The target is dUTP diphosphatase from Romboutsia, an enzyme that breaks down dUTP and so helps keep uracil out of DNA; the chain shown may be only one domain of it. Every structure and every outcome described here was computed, not measured in a laboratory.

Target sequence: MNNKVIDFTYALEKQKTFSKLLEDKKGIKQPSDIYNVPYSFILGLNSELYEIVNAAKMHKSYSKEKIDRDHVIEECADLLSWIGNTANFLEVKLITEVQEIQITAPEVIVVSLNDKINRLTWKKRVARYTLTDKILPLFVELIYSLGFDLNDLEEAYHKKMDKNILELEQGIWRN

The site lies mainly on helices, with K116, R119, R125, V126, R128, Y129, D133, K134 and E141, and takes in Q102, T104, W122 and K123 from loops. Much of it is positively charged. Among those charges sit the aromatic rings of W122 and Y129 and the greasy side chain of V126, while D133 and E141 add negative charge.

The binder is a small protein of 69 residues with three helices. Its first two helices face the site. In each round, one or more replacements are made in the baseline, the best design so far, and the result is compared with that baseline.

Starting binder: MTKKEYFDISGDFAADEIDENEDLSDEEFDEKVKAAKEFFKEQAEANAGQDPVVVLKKAKEIALKLFVN

The two are predicted to dock like this:
């Protein structure tokens, strides 16, 4: 079986930069815990996951409203931000191997992601594998199921984070 | 065994079986998880085309002996 390696190291580095700037500018410190994953990471991940659901109108099967695809990929970038924050907390790399991306309905993937995100309540050392082996591959599947590729995601991520950093430096960023 | 089944096994085995040994350091835990992932990958490759439910059950039984106690 031939594996493709997917690498989100850019998000780890950008989230570290943003977290340092938050502490320097606002006195906001990152959560810490030796053994457990703080619930704020689980809540943040699920919050952004369901912003994707809202943007893509996945729960409105009868809706005829046009999907704002720029808004959808922006919410995907926000979820990647929380994945990066969680990976930095867990001290893991965001590298995953995929054999072949199996496209399924995005709502099915969201339900699976919700289940795996909730499993981050396990010990920190177990949560590392939940993130890298379960959440990250499902996130990649979600991006493709929504009709984007990883270049679309990376561009949206940098656009969003560069704006956040600029706003924080200028004193106009809102929490 | 599919890629998704392989990843699901690795995380669940780490949580349900390997982590229960509270005497393991985090480094020892990580070493056992890495070895188990390599084992499950080898089993998937060696048994391609067989019933994935049967392969998975047998692989888990062997992995318990190899990586848990």
């Amino acid at each position: 079986m031939n594996n493709k390696v997917i690498d989100f190291t850019y998000a780890l580095e950008k989230q570290k930069t943003f977290s340092k700037l938050l502490e320097d500018k606002k006195g906001i410190k990152q959560p810490s815990d030796i053994y457990n994953v703080p619930y704020s990471f689980i809540l943040g991940l699920n919050s952004e996951l369901y912003e994707i659901v809202n943007a893509a109108k996945m729960h409105k099967s009868y809706s005829k409203e046009k999907i704002d695809r720029d808004h959808v990929i922006e919410e995907c970038a926000d979820l990647l931000s929380w994945i990066g924050n969680t990976a930095n907390f867990l001290e893991v790399k965001l590298i995953t191997e995929v054999q072949e991306i199996q496209i399924t309905a995005p709502e099915v993937i969201v339900v699976s992601l919700n289940d795996k995100i909730n499993r981050l309540t396990w010990k920190k050392r177990v949560a590392r594998y939940t993130l890298t082996d379960k959440i990250l591959p499902l996130f990649v599947e979600l991006i493709y199921s929504l009709g984007f590729d990883l270049n679309d995601l990376e561009e949206a991520y940098h656009k969003k984070m560069d704006k956040n950093i600029l706003e924080l430096e200028q004193g106009i960023w809102r929490n | 065994m599919t890629k998704k089944e392989y990843f699901d096994i690795s995380g669940d085995f780490a949580a349900d079986e390997i982590d229960e040994n509270e005497d393991l350091s985090d480094e020892e835990f990580d070493e056992k998880v890495k070895a188990a992932k390599e084992f499950f990958k080898e089993q998937a490759e060696a048994n391609a085309g067989q019933d994935p439910v049967v392969v998975l059950k047998k692989a888990k039984e062997i992995a318990l002996k190899l990586f848990v106690n």

The first round tests K41E, on the binder's helix 2. It is predicted to bind more weakly, so the baseline stays as it is. K41 has no lasting contact with the target in the model, and E41 has no reliably placed one. The replacement reverses a charge, but the contacts do not show why that costs anything.

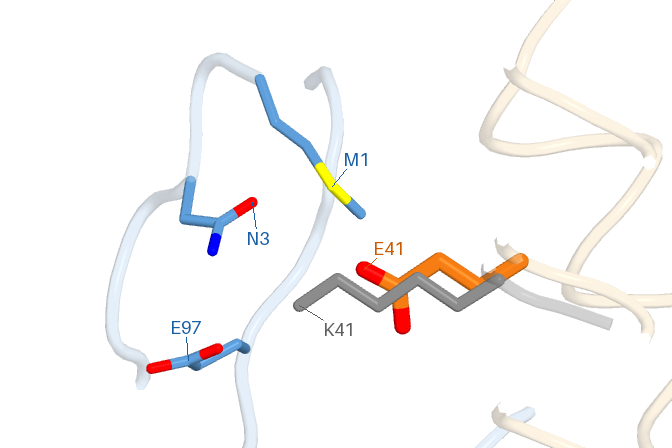
K41E in close-up, with the old side chain gray, the new one orange and the target's M1, N3 and E97 blue. Only one of the repeated predictions is pictured each time, with dashes for its possible hydrogen bonds; the text goes by what most predictions agree on, which may be fewer bonds.

Next comes G11S + Q50K, with G11 on helix 1 and Q50 in a loop. Predicted binding is improved, and both replacements join the baseline. G11 makes only slight contact with the target's K134, whereas S11 hydrogen-bonds to it. A likely reason is that serine brings a polar group that glycine lacks. Position 50 touches nothing on the target before or after, though its share in the gain is not isolated.

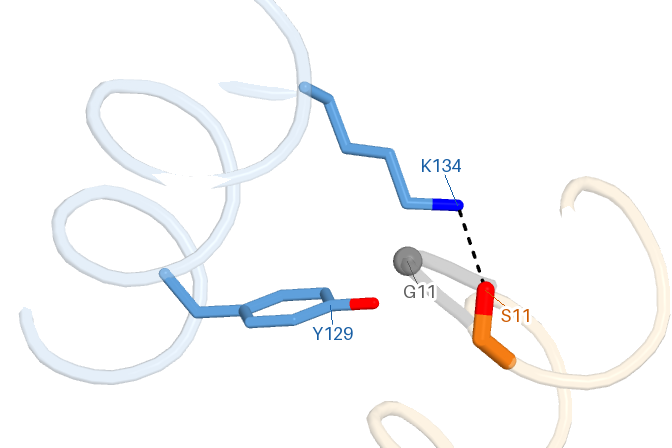
G11S, with the old binder superimposed on the new model, near the target's Y129 and K134.

The following round makes S11N + D12E, neighbors on helix 1. The pair is computed to be strongly unfavorable, and the baseline is kept. S11 gives up its hydrogen bond to K134, and N11 rests against D133 instead. D12 forms salt bridges with K116, R119 and K134; E12 keeps the first two but only lies against K134. Nearby, D8 loses its salt bridges with K116 and K134, and D16 loses the one with R119. Glutamate has the same charge as aspartate but is longer, which may upset this tightly shared network. The two effects cannot be separated here.

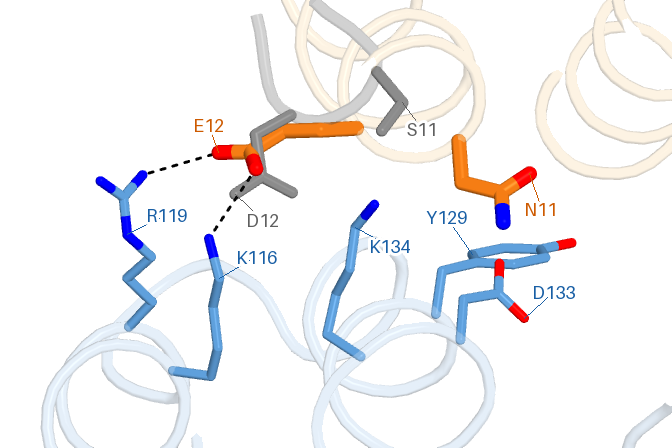
S11N + D12E beside the target's K116, R119, Y129, D133 and K134.

D19I, near the end of helix 1, is tried alone. It is predicted to bind far more weakly, and the baseline does not change. D19 forms salt bridges with K123 and R125, its backbone hydrogen-bonds to R125, and it also lies against V126. With I19 the model no longer gives a dependable placement. Isoleucine has no charge to offer two basic residues, which probably explains much of the loss.

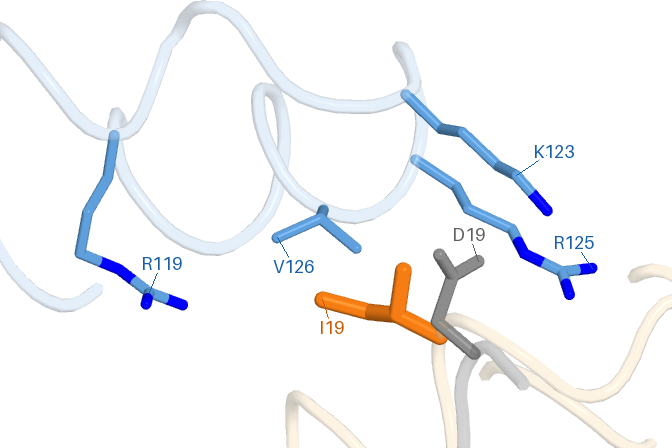
D19I, with the variant superimposed on the earlier model, around the target's R119, K123, R125 and V126.

A15V + D30N changes one residue on helix 1 and one on helix 2. Predicted binding is improved, and the baseline now carries both. A15 rests against Y129, while V15 reaches both Y129 and V126. The larger nonpolar side chain plausibly covers more of this greasy patch. Position 30 has no lasting contact in either model, and D16 loses its contact with W122, so the gain belongs to the pair.

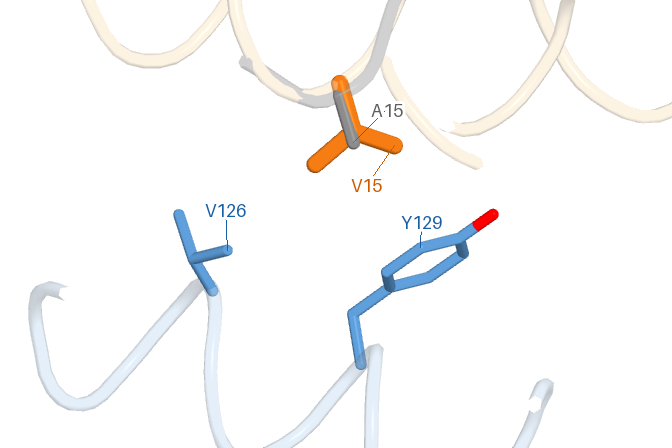
A15V next to the target's V126 and Y129.

K4R sits near the start of helix 1. Predicted binding is essentially unchanged, and the baseline keeps K4. Both side chains form a salt bridge with E141, and R4 adds a hydrogen bond to Q102. Since lysine and arginine are both positively charged, E141 is probably served by either; the extra bond brings no visible benefit.

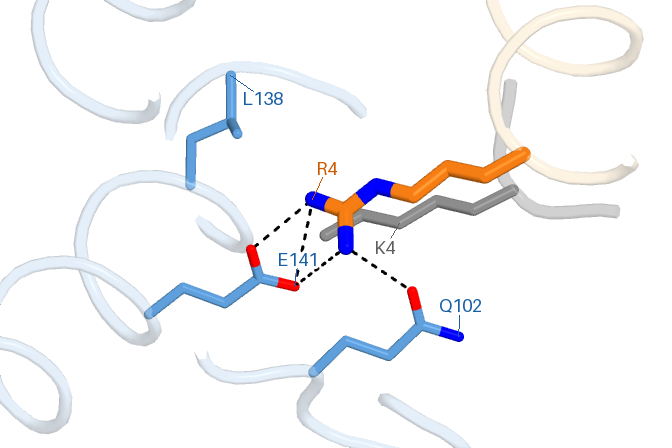
K4R near the target's Q102, L138 and E141.

Another round combines K4R + V53A, the second on helix 3. Again predicted binding is about level with the baseline, which stays put. R4 holds E141 and both hydrogen-bonds to and lies against Q102. Position 53 does not touch the target with either side chain.

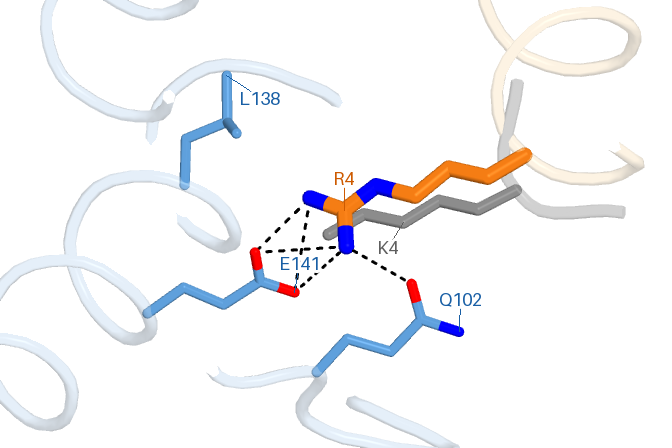
K4R, from the round that also has V53A, with the target's Q102, L138 and E141.

V53A is then made by itself. The prediction shows no real difference, and V53 remains in the baseline. Neither valine nor alanine meets the target here, which fits the flat result.

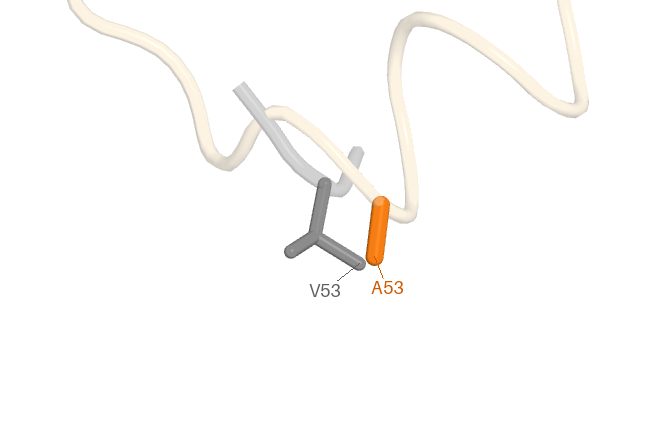
V53A on helix 3, where no target residue is close enough to be drawn.

S11Y + D12V + S25N alters two neighbors on helix 1 and a loop residue. The trio is predicted to bind far more weakly, and the baseline is retained. In it, S11 hydrogen-bonds to Y129 and K134, D12 bridges K116, R119 and K134, and S25 only grazes R125. None of the new side chains has a dependable position. Losing the negative charge of D12 beside three basic residues is a plausible contributor, but the round does not single it out.

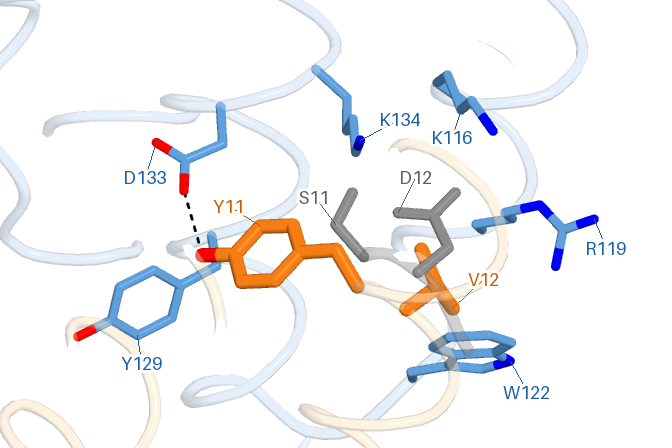
S11Y + D12V by the target's K116, R119, W122, Y129, D133 and K134.

F7Q + D12N + D26V spans helix 1 and, with D26, helix 2. Together they are computed to be highly unfavorable, so the baseline carries on. F7 makes slight contact with K134, D12 bridges K116, R119 and K134, and D26 bridges R125 and R128. The variant has no trustworthy placement from which to read new contacts. Two negative charges disappear from a basic site, which may account for part of the drop.

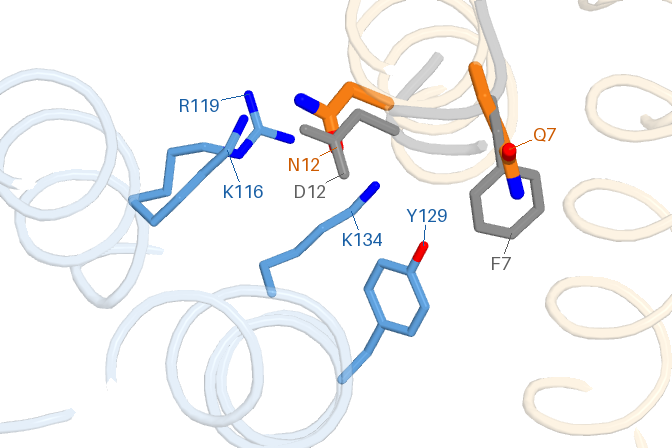
F7Q + D12N near the target's K116, R119, Y129 and K134.

V15L + K41E pairs a helix 1 residue with one on helix 2. The combination is predicted to bind more weakly, and V15 and K41 stay. V15 touches V126 and Y129; L15 keeps only Y129. K41 grazes Q99, and E41 has no lasting contact. Elsewhere, D26 loses its salt bridge with R125, while D16 gains contact with W122. Leucine's different shape may suit V126 less well, but K41E was also unfavorable alone, so the blame cannot be assigned to V15L.

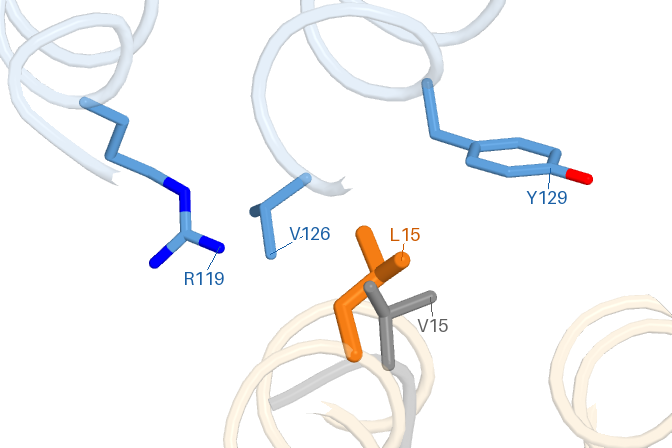
V15L beside the target's R119, V126 and Y129.

L24V + K32R + V68A touches the loop after helix 1, helix 2 and the tail of the binder. Predicted binding is improved, and all three enter the baseline. The backbone at position 24 hydrogen-bonds to R125 with either side chain, while positions 32 and 68 do not reach the target. D16 regains contact with W122, but the backbone of N21 loses a hydrogen bond to R125. These mixed changes do not explain the gain, nor show which replacement matters.

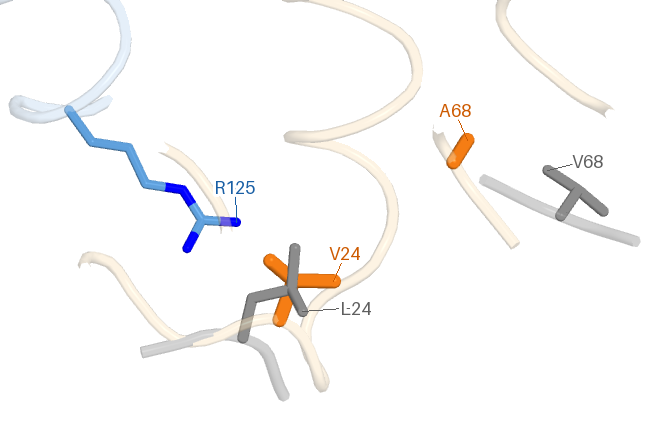
L24V + V68A, with the target's R125.

D12K puts a lysine on helix 1 in a round of its own. It is predicted to bind far more weakly, and D12 is kept. D12 bridges K116 and K134 and lies against R119; K12 has no dependable placement. A positive charge facing three others should be repelled, the simplest reading of this result.

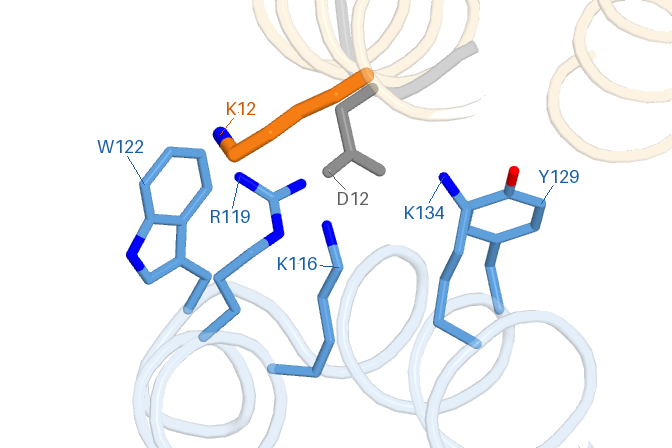
D12K, with the variant superimposed on the earlier model, among the target's K116, R119, W122, Y129 and K134.

D26N + F29Y changes two helix 2 residues. Predicted binding is reduced, and the baseline holds. D26 has a salt bridge with R125, which N26 replaces with a hydrogen bond. F29 rests against R125 and V126, but Y29 touches only R125. Lost charge and a more polar ring could both contribute; the round cannot weigh them.

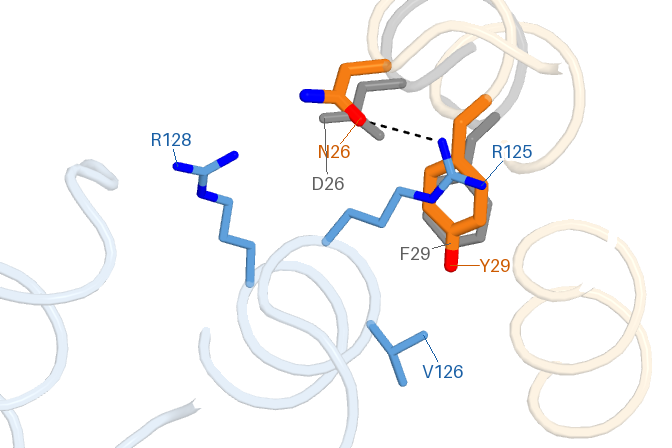
D26N + F29Y near the target's R125, V126 and R128.

P52L lies on helix 3, away from the target. This single replacement is computed to be favorable, and L52 joins the baseline. Neither side chain touches the target, yet contacts appear elsewhere: the backbones of D19 and N21 hydrogen-bond to K123 and R125 respectively, and K37 hydrogen-bonds to Y129. An indirect effect through the binder's own structure is possible, but the contacts do not establish it.

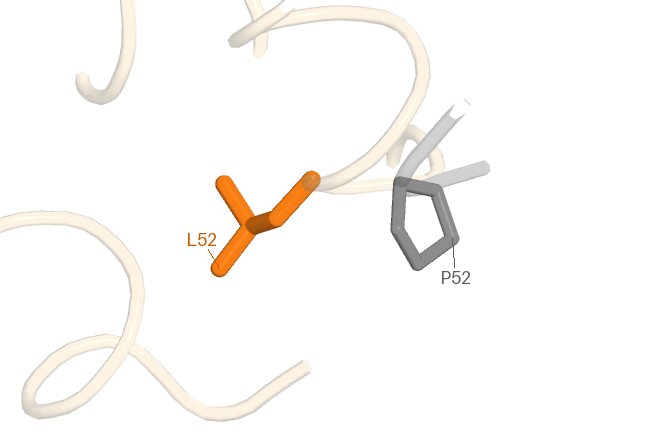
P52L, with the old binder superimposed on the new model and no target residue close enough to be drawn.

S11N + D12E + D26T returns to helix 1 and adds a helix 2 residue. Predicted binding is greatly reduced, and the baseline is untouched. S11 hydrogen-bonds to K134, D12 bridges K116, R119 and K134, and D26 bridges R125 and R128. No new side chain is placed reliably. Threonine's lack of charge at position 26 may add to the harm, though the effects remain tangled.

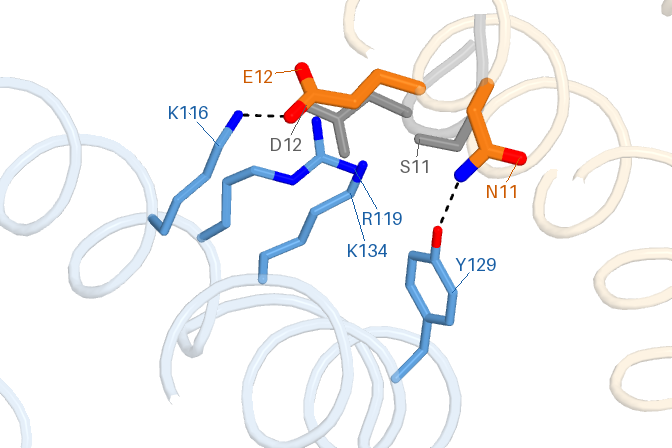
S11N + D12E around the target's K116, R119, Y129 and K134.

F7N + D8Y alters neighbors on helix 1. The pair is predicted to bind far more weakly, and the baseline keeps F7 and D8. F7 only grazes K134, but D8 bridges K116 and K134 and hydrogen-bonds to K134 through its backbone. The variant's contacts cannot be read with confidence. Tyrosine cannot supply aspartate's negative charge, a likely part of the loss.

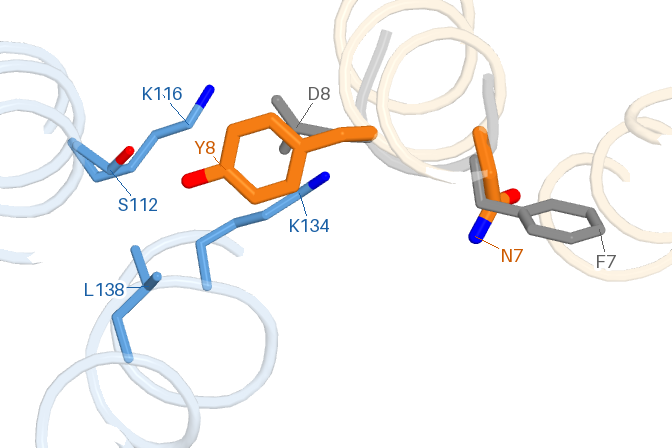
F7N + D8Y by the target's S112, K116, K134 and L138.

D8E + F29Q joins a helix 1 residue to one on helix 2. It is computed to be strongly unfavorable, leaving the baseline in place. D8 bridges K116 and K134, and F29 rests against R125 and V126; neither new side chain has a dependable position. Glutamine is polar where phenylalanine is greasy, which may hurt beside V126, but D8E could be responsible too.

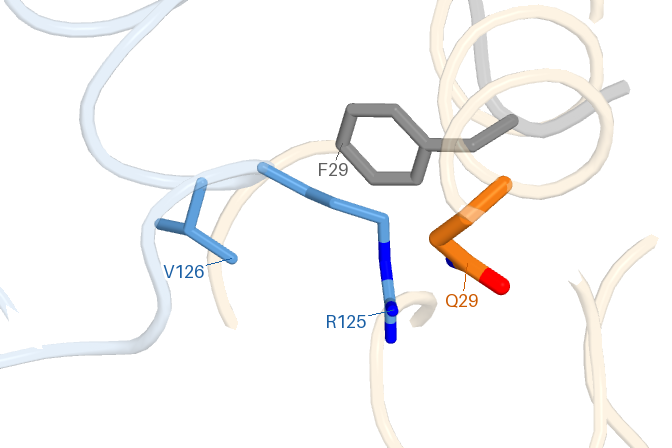
F29Q near the target's R125 and V126.

The overall best is therefore the baseline that took in P52L. It carries G11S, A15V, L24V, D30N, K32R, Q50K, P52L and V68A, and is predicted to bind far more tightly than the starting binder.

Final binder: MTKKEYFDISSDFAVDEIDENEDVSDEEFNERVKAAKEFFKEQAEANAGKDLVVVLKKAKEIALKLFAN

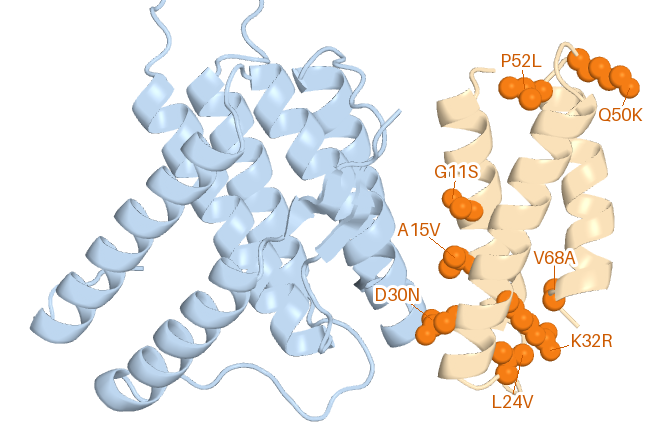
The whole final complex, with the target pale blue, the binder pale orange and the side chains that differ from the start as orange spheres.

For this target, the predictions favor a binder whose first helix presents negative charge to a basic surface. Aspartates at 8, 12 and 19 serve K116, R119, K123, R125 and K134, and D26 on helix 2 serves R125 and R128. The clearest warnings are D12K and D19I, each strongly unfavorable alone. Every other replacement tried at 8, 12 or 26 also fared worse, including glutamate at 8 and 12, but always in company, so those lessons are less certain.

Between the charges, the predictions favor nonpolar side chains: valine at 15 against V126 and Y129, and phenylalanine at 29 against R125 and V126. More polar residues at 29 did worse, though never alone. A small polar serine at 11 suits K134, while asparagine and tyrosine there were tested only alongside changes at D12. Position 4 needs a positive charge for E141, and lysine or arginine serves equally well. Away from the interface, leucine at 52 is favored for reasons the contacts leave open, position 53 tolerates valine or alanine, and K41E is best avoided. Above all, the predictions advise against removing or reversing the negative charges that face the basic residues.